Mutating a nanobody against a bacterial DNA-binding protein

The target is a bacterial DNA-binding protein: MSKYNVLMIAETEELSLEEWERLRKELLEVRQVAQILNYSVSHIYRLIDEGRLLAFKRGGRWFISRSGLEEYLRHHVEKSA

The starting nanobody, numbered sequentially along its chain like the target: QVQLQESGGGLVQAGGSLRLSCAASGSIRSIHSAGWYRQAPGKQRELVAAILPTGGTAYANSVKGRFTISRDNAANTVYLQMNSLKPEDTAVYYCNVLILDLTVDFYDYWGQGTQVTVSS

Here is the predicted structure of the unmutated complex.
């Protein structure tokens, strides 16, 4: 692949069964993350837009990476300490 | 703390239909995602159908067009409609439910399995 990664190319494609099985414990929805963080959905989209939450788009829907959310939370805890 | 109850298995002739159900009970408000797996004697367990957190579905090639996974979030129940059954579909079918708790942890829960036997 060129300097564009597979995630950009795959934004409109649905997840396959193999991809789902591999990623099943990584796939969070925006609404779920909003509930977890006690933020508005609008705030979550802002964090995605600012690059502060690792997210990707598949089948026209946003998914937030669980490991990315853990990294975000770790960064917050470290700063507040 | 979460228990799954599978039902709907049994003996059916080839070309027939069965509908499997997997009801979740206990300390649960909603299902994040779910899948149906099957295991035939002497074979490895395989995923045959999944329902994604977005509501989208995915299927193994061997069951596409014949099996339909669905869920009823109000009843915390996942279904597998199996049509045009073949002897090759004979297996123990297991429901898997993935629960996301408020601490960003995923928990797998598995049913005890329900036998599906398709006679020729």
């Amino acid at each position: 692949m060129s300097k564009y990664n597979v995630l950009m190319i795959a934004e409109t494609e649905e997840l396959s069964l193999e991809e789902w099985e591999r990623l099943r414990k990584e796939l969070l929805e925006v609404r779920q993350v909003a509930q977890i963080l006690n933020y508005s959905v609008s705030h979550i989209y802002r964090l995605i837009d600012e690059g502060r939450l690792l997210a990707f788009k598949r089948g026209g829907r946003w998914f937030i990476s669980r490991s990315g959310l853990e990294e975000y939370l770790r960064h917050h805890v470290e700063k507040s300490a | 703390q979460v228990q799954l109850q599978e039902s709907g298995g049994g003996l059916v002739q080839a070309g027939g239909s069965l509908r499997l159900s997997c009801a979740a009970s206990g300390s649960i408000r909603s299902i994040h995602s779910a899948g149906w797996y099957r295991q035939a004697p002497g074979k490895q367990r395989e995923l045959v159908a999944a329902i994604l957190p977005t509501g989208g579905t995915a299927y193994a090639n061997s069951v596409k067009g014949r099996f339909t996974i669905s869920r009823d979030n109000a009843a915390n129940t996942v279904y597998l409609q199996m049509n045009s059954l073949k002897p090759e579909d004979t297996a123990v079918y297991y429901c898997n439910v993935l629960i996301l708790d408020l601490t960003v942890d995923f928990y797998d829960y598995w049913g005890q399995g329900t036998q599906v036997t398709v006679s020729s």

Every structure and binding outcome here comes from computation, not from experiment.

What does P53L/T54H do to the starting binder? In CDR2, P53 only grazes the target, while T54 rests against target R61 and F63. Predicted binding is stronger, and this mutant becomes the baseline. L53 packs against target E29 and Q32, and H54 hydrogen-bonds to E29 through both backbone and side chain. The longer side chains probably reach further along this surface, though the pair cannot show which matters more.

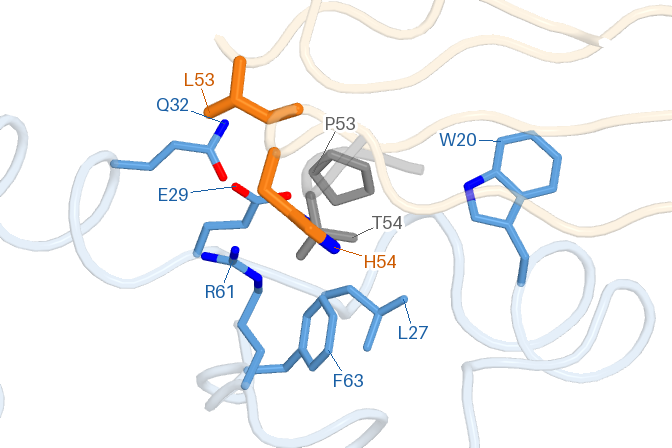
P53L/T54H near target E29, Q32, R61 and F63, with old side chains gray, new ones orange and target residues blue. The close-ups each come from a single predicted structure, whose polar contacts are dashed; the text counts only contacts that most of the models share.

How does A50D fare in CDR2, where alanine lies against target W20? It is computed to be strongly unfavorable. D50 forms a salt bridge with target R24, but the one between binder D105 and target R66 disappears. Crowding a charge against a tryptophan ring may cost more than the new pairing returns.

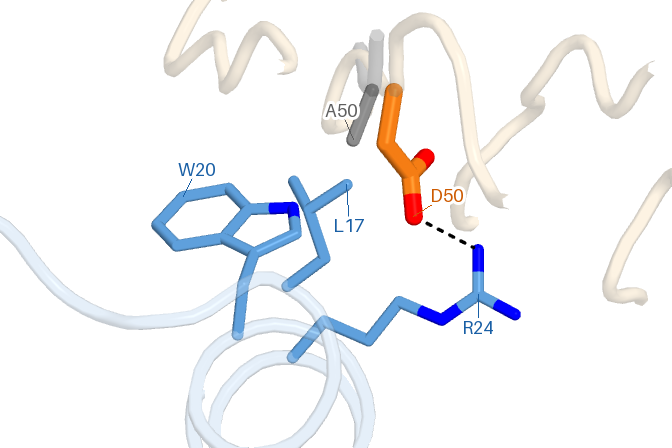
A50D beside target L17, W20 and R24.

What about G56S/F106I? G56 in CDR2 has no lasting contact, and F106 in CDR3 packs against target K25, L28 and R66. The pair is expected to enhance affinity and joins the baseline. S56 only brushes target E14, while I106 keeps the same partners, and binder Y37 and L98 gain packing on target E21 and W20, respectively. A more compact residue at 106 may let the binder settle closer, but serine could also contribute.

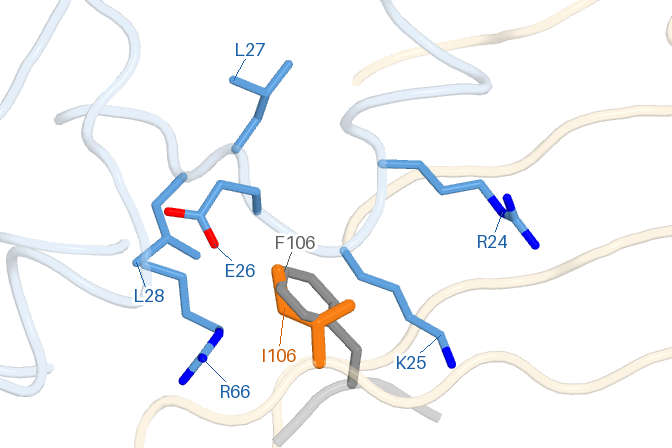
F106I among target K25, L28 and R66.

How does the baseline respond to A58F/D108E? A58 in CDR2 touches target L17, and D108 in CDR3 forms salt bridges with target R24 and K25. Predicted binding is much weaker. F58 spreads across target L15, S16 and L17, E108 pairs only with R24, and the binder shifts position. Either the bulky ring or the longer acid could be disturbing the fit.

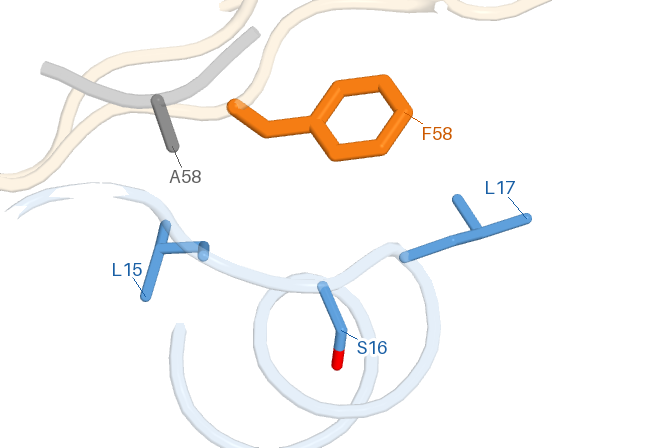
A58F near target L15, S16 and L17.

What happens with A50M/V104Q? A50 adjoins target W20, and V104 in CDR3 lies against target I36, R66, L69 and E70. This mutant is expected to reduce affinity sharply. No reliable binding arrangement emerges, so its contacts are unknown. Methionine may be too long for its space, or glutamine too polar for the greasy patch around target I36 and L69.

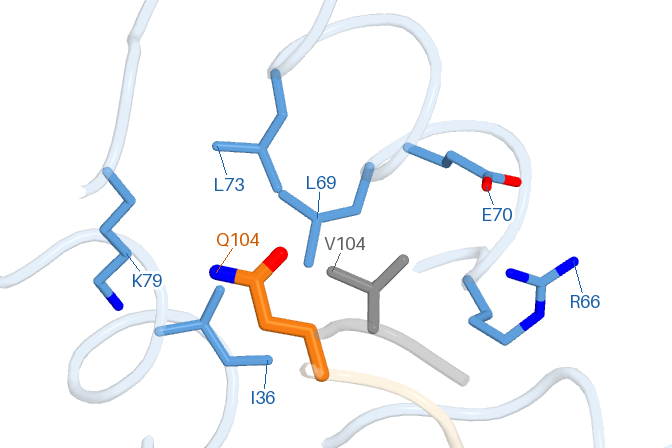
V104Q overlaid on the earlier pose, near target I36, R66, L69 and E70.

Does swapping leucine for its isomer matter, as in L53I/L98I? L53 contacts target E29 and Q32, while L98 in CDR3 packs against target W20, R24 and K25. The swap is computed to be highly unfavorable. I53 keeps its packing, but I98 retains only K25, and the backbone hydrogen bonds from binder positions 53 and 54 to target E29 vanish. Branching nearer the backbone seems to fit poorly at one or both sites.

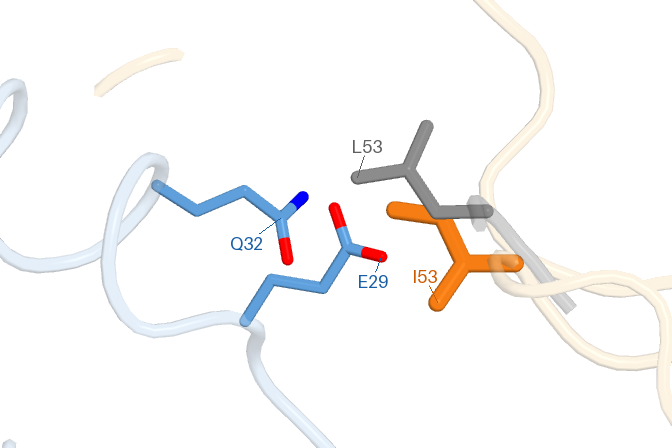
L53I beside target E29 and Q32.

What does L98Y do alone, replacing the leucine that spans target W20, R24 and K25? Predicted binding becomes far weaker. Y98 keeps those partners and hydrogen-bonds to R24, but binder N96 loses its own bond to R24, and binder S33 loses its bond to W20. The ring probably crowds its neighbors.

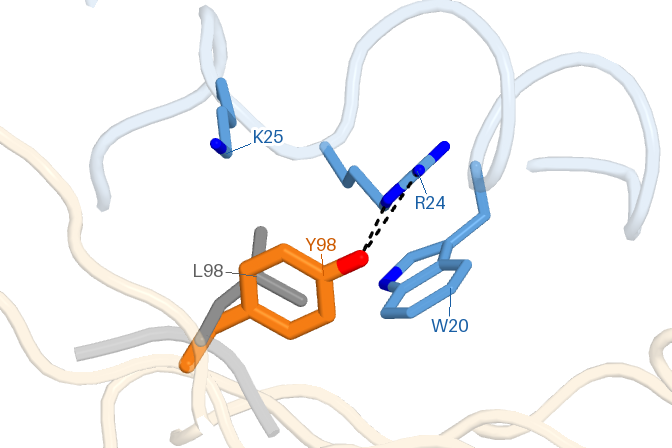
L98Y with target W20, R24 and K25.

What follows from D105E/I106H in CDR3? D105 forms a salt bridge with target R66, close to the like charge of target E70, and I106 packs against target K25, L28 and R66. A large reduction in affinity is expected. E105 finds no stable partner, and H106 hydrogen-bonds to R66 but leaves L28. The new bond apparently cannot replace the lost salt bridge and nonpolar packing.

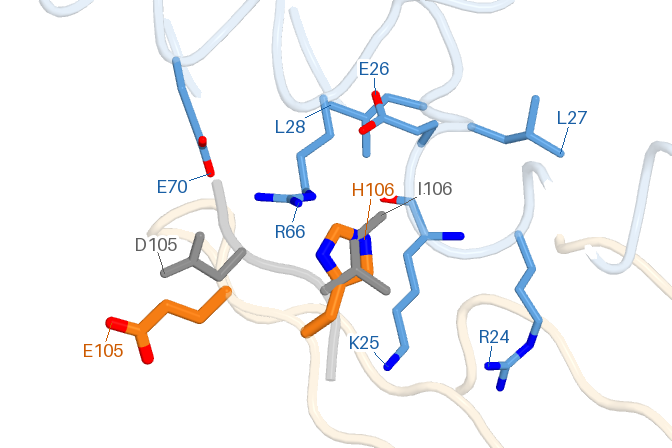
D105E/I106H near target K25, L28, R66 and E70.

How does V104G/I106F compare? V104 covers the target patch around I36 and L69, and I106 sits on target K25, L28 and R66. The mutant is computed to be unfavorable. F106 keeps those partners, whereas G104 has only a backbone hydrogen bond to R66. Uncovering the patch is a plausible cost, though the return of phenylalanine may share the blame.

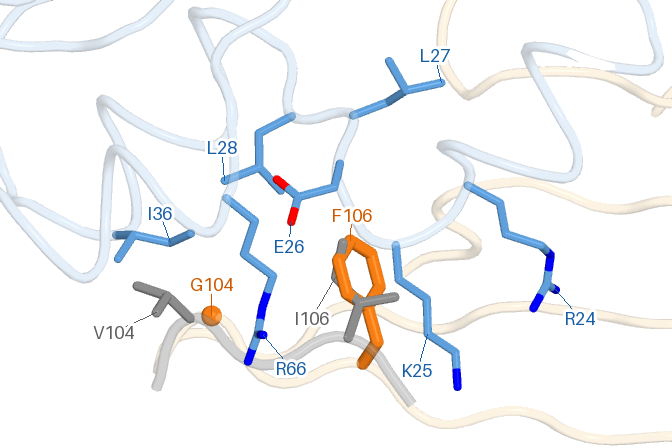
V104G/I106F near target L28, I36 and R66.

What is the effect of G35V/V104I? G35 in CDR1 hardly reaches target W20, and V104 meets target I36, R66, L69 and E70. Predicted binding is considerably weaker. V35 presses on target R24, I104 now touches target I36 and L73, and binder L47 and S33 lose their contacts with W20. A side chain at 35 may take space the target needs, although its effect is not separated from that of I104.

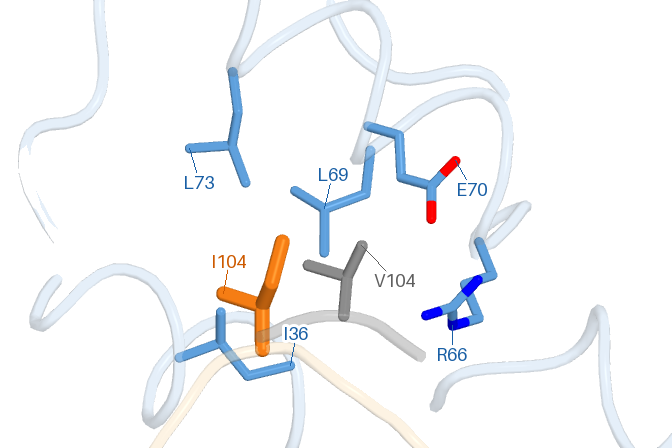
V104I near target I36, L69 and L73.

What if H54T restores the original threonine? H54 hydrogen-bonds to target E29 and R61 and also packs against target F63. The reversal is expected to reduce affinity. T54 touches target R58 and F63 but makes none of those hydrogen bonds. This single mutation supports a role for histidine in the first mutant's gain, probably because its ring both packs and bonds.

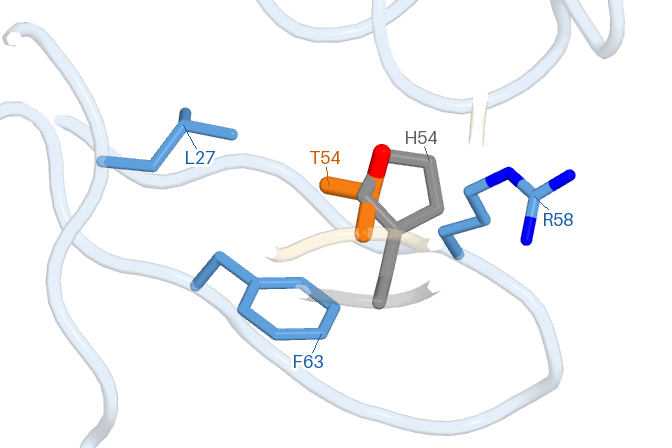
H54T near target L27, R58 and F63, with the old binder overlaid on the new pose.

Where does L52E/L100F lead? L52 in CDR2 packs against target L15 and F63, and L100 in CDR3 against target L28 and Q32. Predicted binding is far weaker, and the complex cannot be modelled with confidence. A charge among nonpolar residues is a likely penalty, but the larger ring at 100 could also interfere.

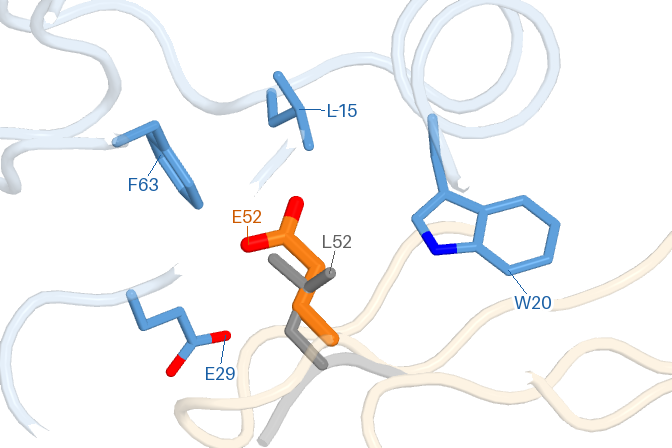
L52E overlaid on the earlier pose, near target L15, W20 and F63.

What comes of G35M/A50V, at two small residues facing target W20? The pair is computed to be strongly unfavorable. Both new side chains pack against W20, and V50 also reaches target L17, yet the hydrogen bonds from binder S33 to W20 and binder H32 to target Q32 are lost. As with the earlier mutations at these positions, extra bulk may keep the surfaces from seating properly.

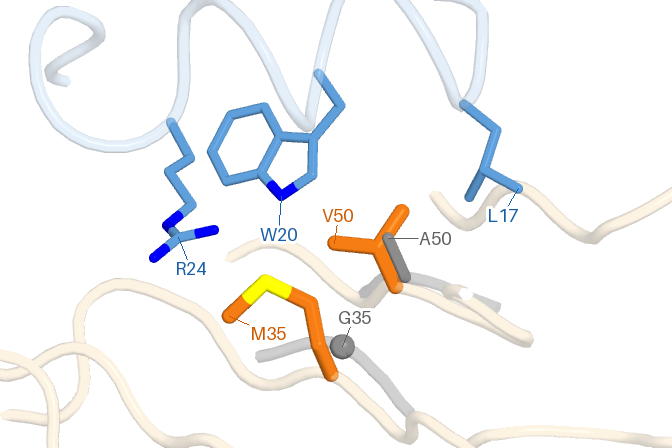
G35M/A50V around target L17, W20 and R24.

How does S56A/L98F perform? S56 only skims target E14, while L98 lies against target W20, R24 and K25. Affinity is expected to fall steeply, and no dependable pose is found. Given the tyrosine result, a ring at 98 is the likelier cause, though S56A is not tested alone.

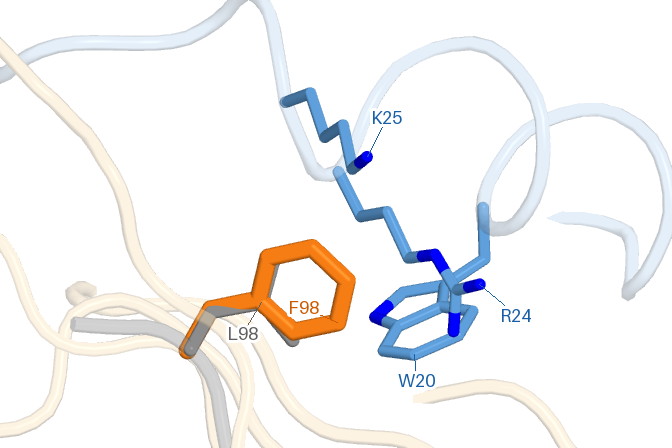
L98F with target W20, R24 and K25.

Does S30N matter, at a CDR1 position with no steady target contact? Predicted binding is essentially unchanged, and the baseline keeps serine. N30 also stays clear of the target, which probably explains the indifference.

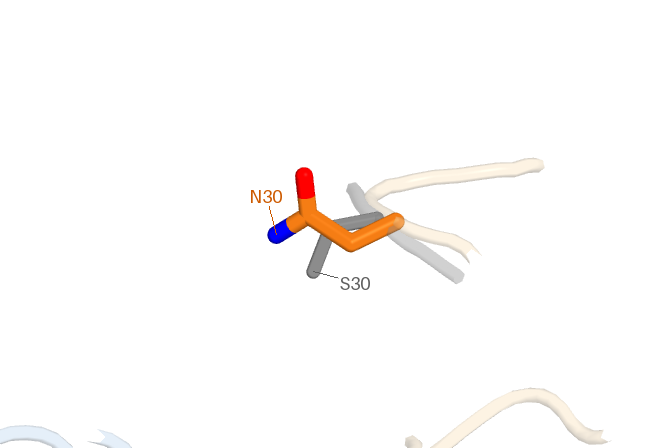
S30N, with no target residue close enough to draw.

What does L53V/L100Q bring? L53 contacts target E29 and Q32, and L100 packs against target L28 and Q32. The mutant is computed to be unfavorable. V53 no longer reaches Q32, Q100 only grazes the target, and binder H54 loses its backbone bond to E29. Both mutations thin the packing around Q32, so either could be responsible.

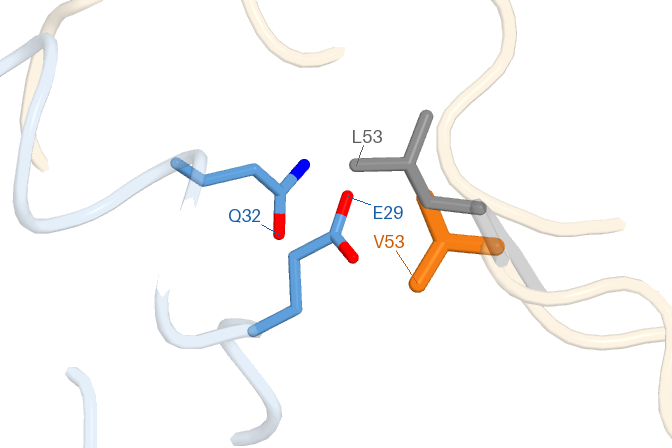
L53V beside target E29 and Q32.

What about H32N in CDR1, where histidine hydrogen-bonds to target Q32 and the backbone of target L27? Predicted binding is stronger, and the mutation enters the baseline. N32 keeps both bonds, while binder L100 and V104 lose a little packing. The contacts do not explain the gain, though the smaller amide may make the same bonds with less strain.

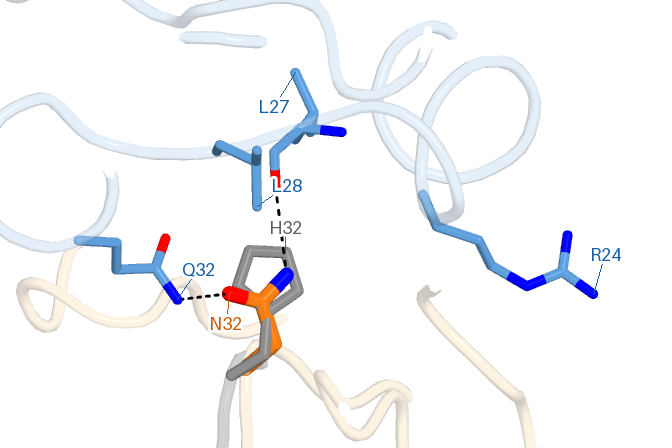
H32N near target L27, L28 and Q32.

How does L52W fare, replacing the leucine against target L15 and F63? It is expected to reduce affinity, so leucine stays. W52 keeps both partners and adds target W20. The contacts reveal no clear cause, but the large ring may fit awkwardly.

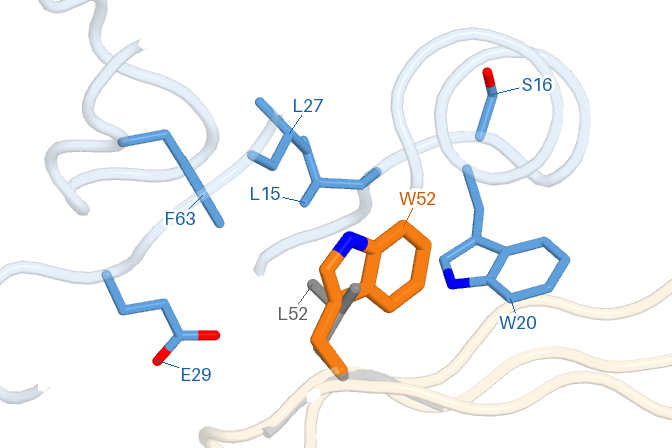
L52W among target L15, W20 and F63.

The best design carries H32N/P53L/T54H/G56S/F106I, with a confidently modelled interface and much stronger predicted binding than the start: QVQLQESGGGLVQAGGSLRLSCAASGSIRSINSAGWYRQAPGKQRELVAAILLHGSTAYANSVKGRFTISRDNAANTVYLQMNSLKPEDTAVYYCNVLILDLTVDIYDYWGQGTQVTVSS

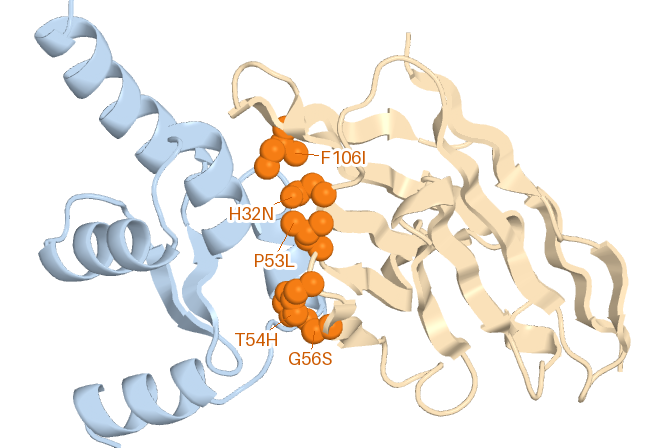
The final complex, with the target pale blue, the binder pale orange and the mutated side chains as orange spheres.

The predictions favor a binder that surrounds target W20 without crowding it: glycine at 35, alanine at 50 and leucine at 98, supported by binder S33, Y37 and L47. They also favor moderately sized aliphatic side chains elsewhere, with binder L52 against target L15 and F63, L53 against target E29 and Q32, L100 and I106 against target L28, and V104 against target I36 and L69. Several of these preferences rest on paired mutations and remain tentative.

Among polar residues, the predictions favor histidine at 54 for target E29 and R61, and asparagine at 32 for target Q32 and the L27 backbone. Aspartates at 105 and 108 supply the modelled salt bridges, the first to target R66 and the second to target R24 and K25. They argue against charge or bulk beside target W20, large rings at binder positions 52 and 98, and trading nonpolar packing for polar side chains. An added contact often accompanies weaker predicted binding here, so each is best judged alongside what its neighbors lose.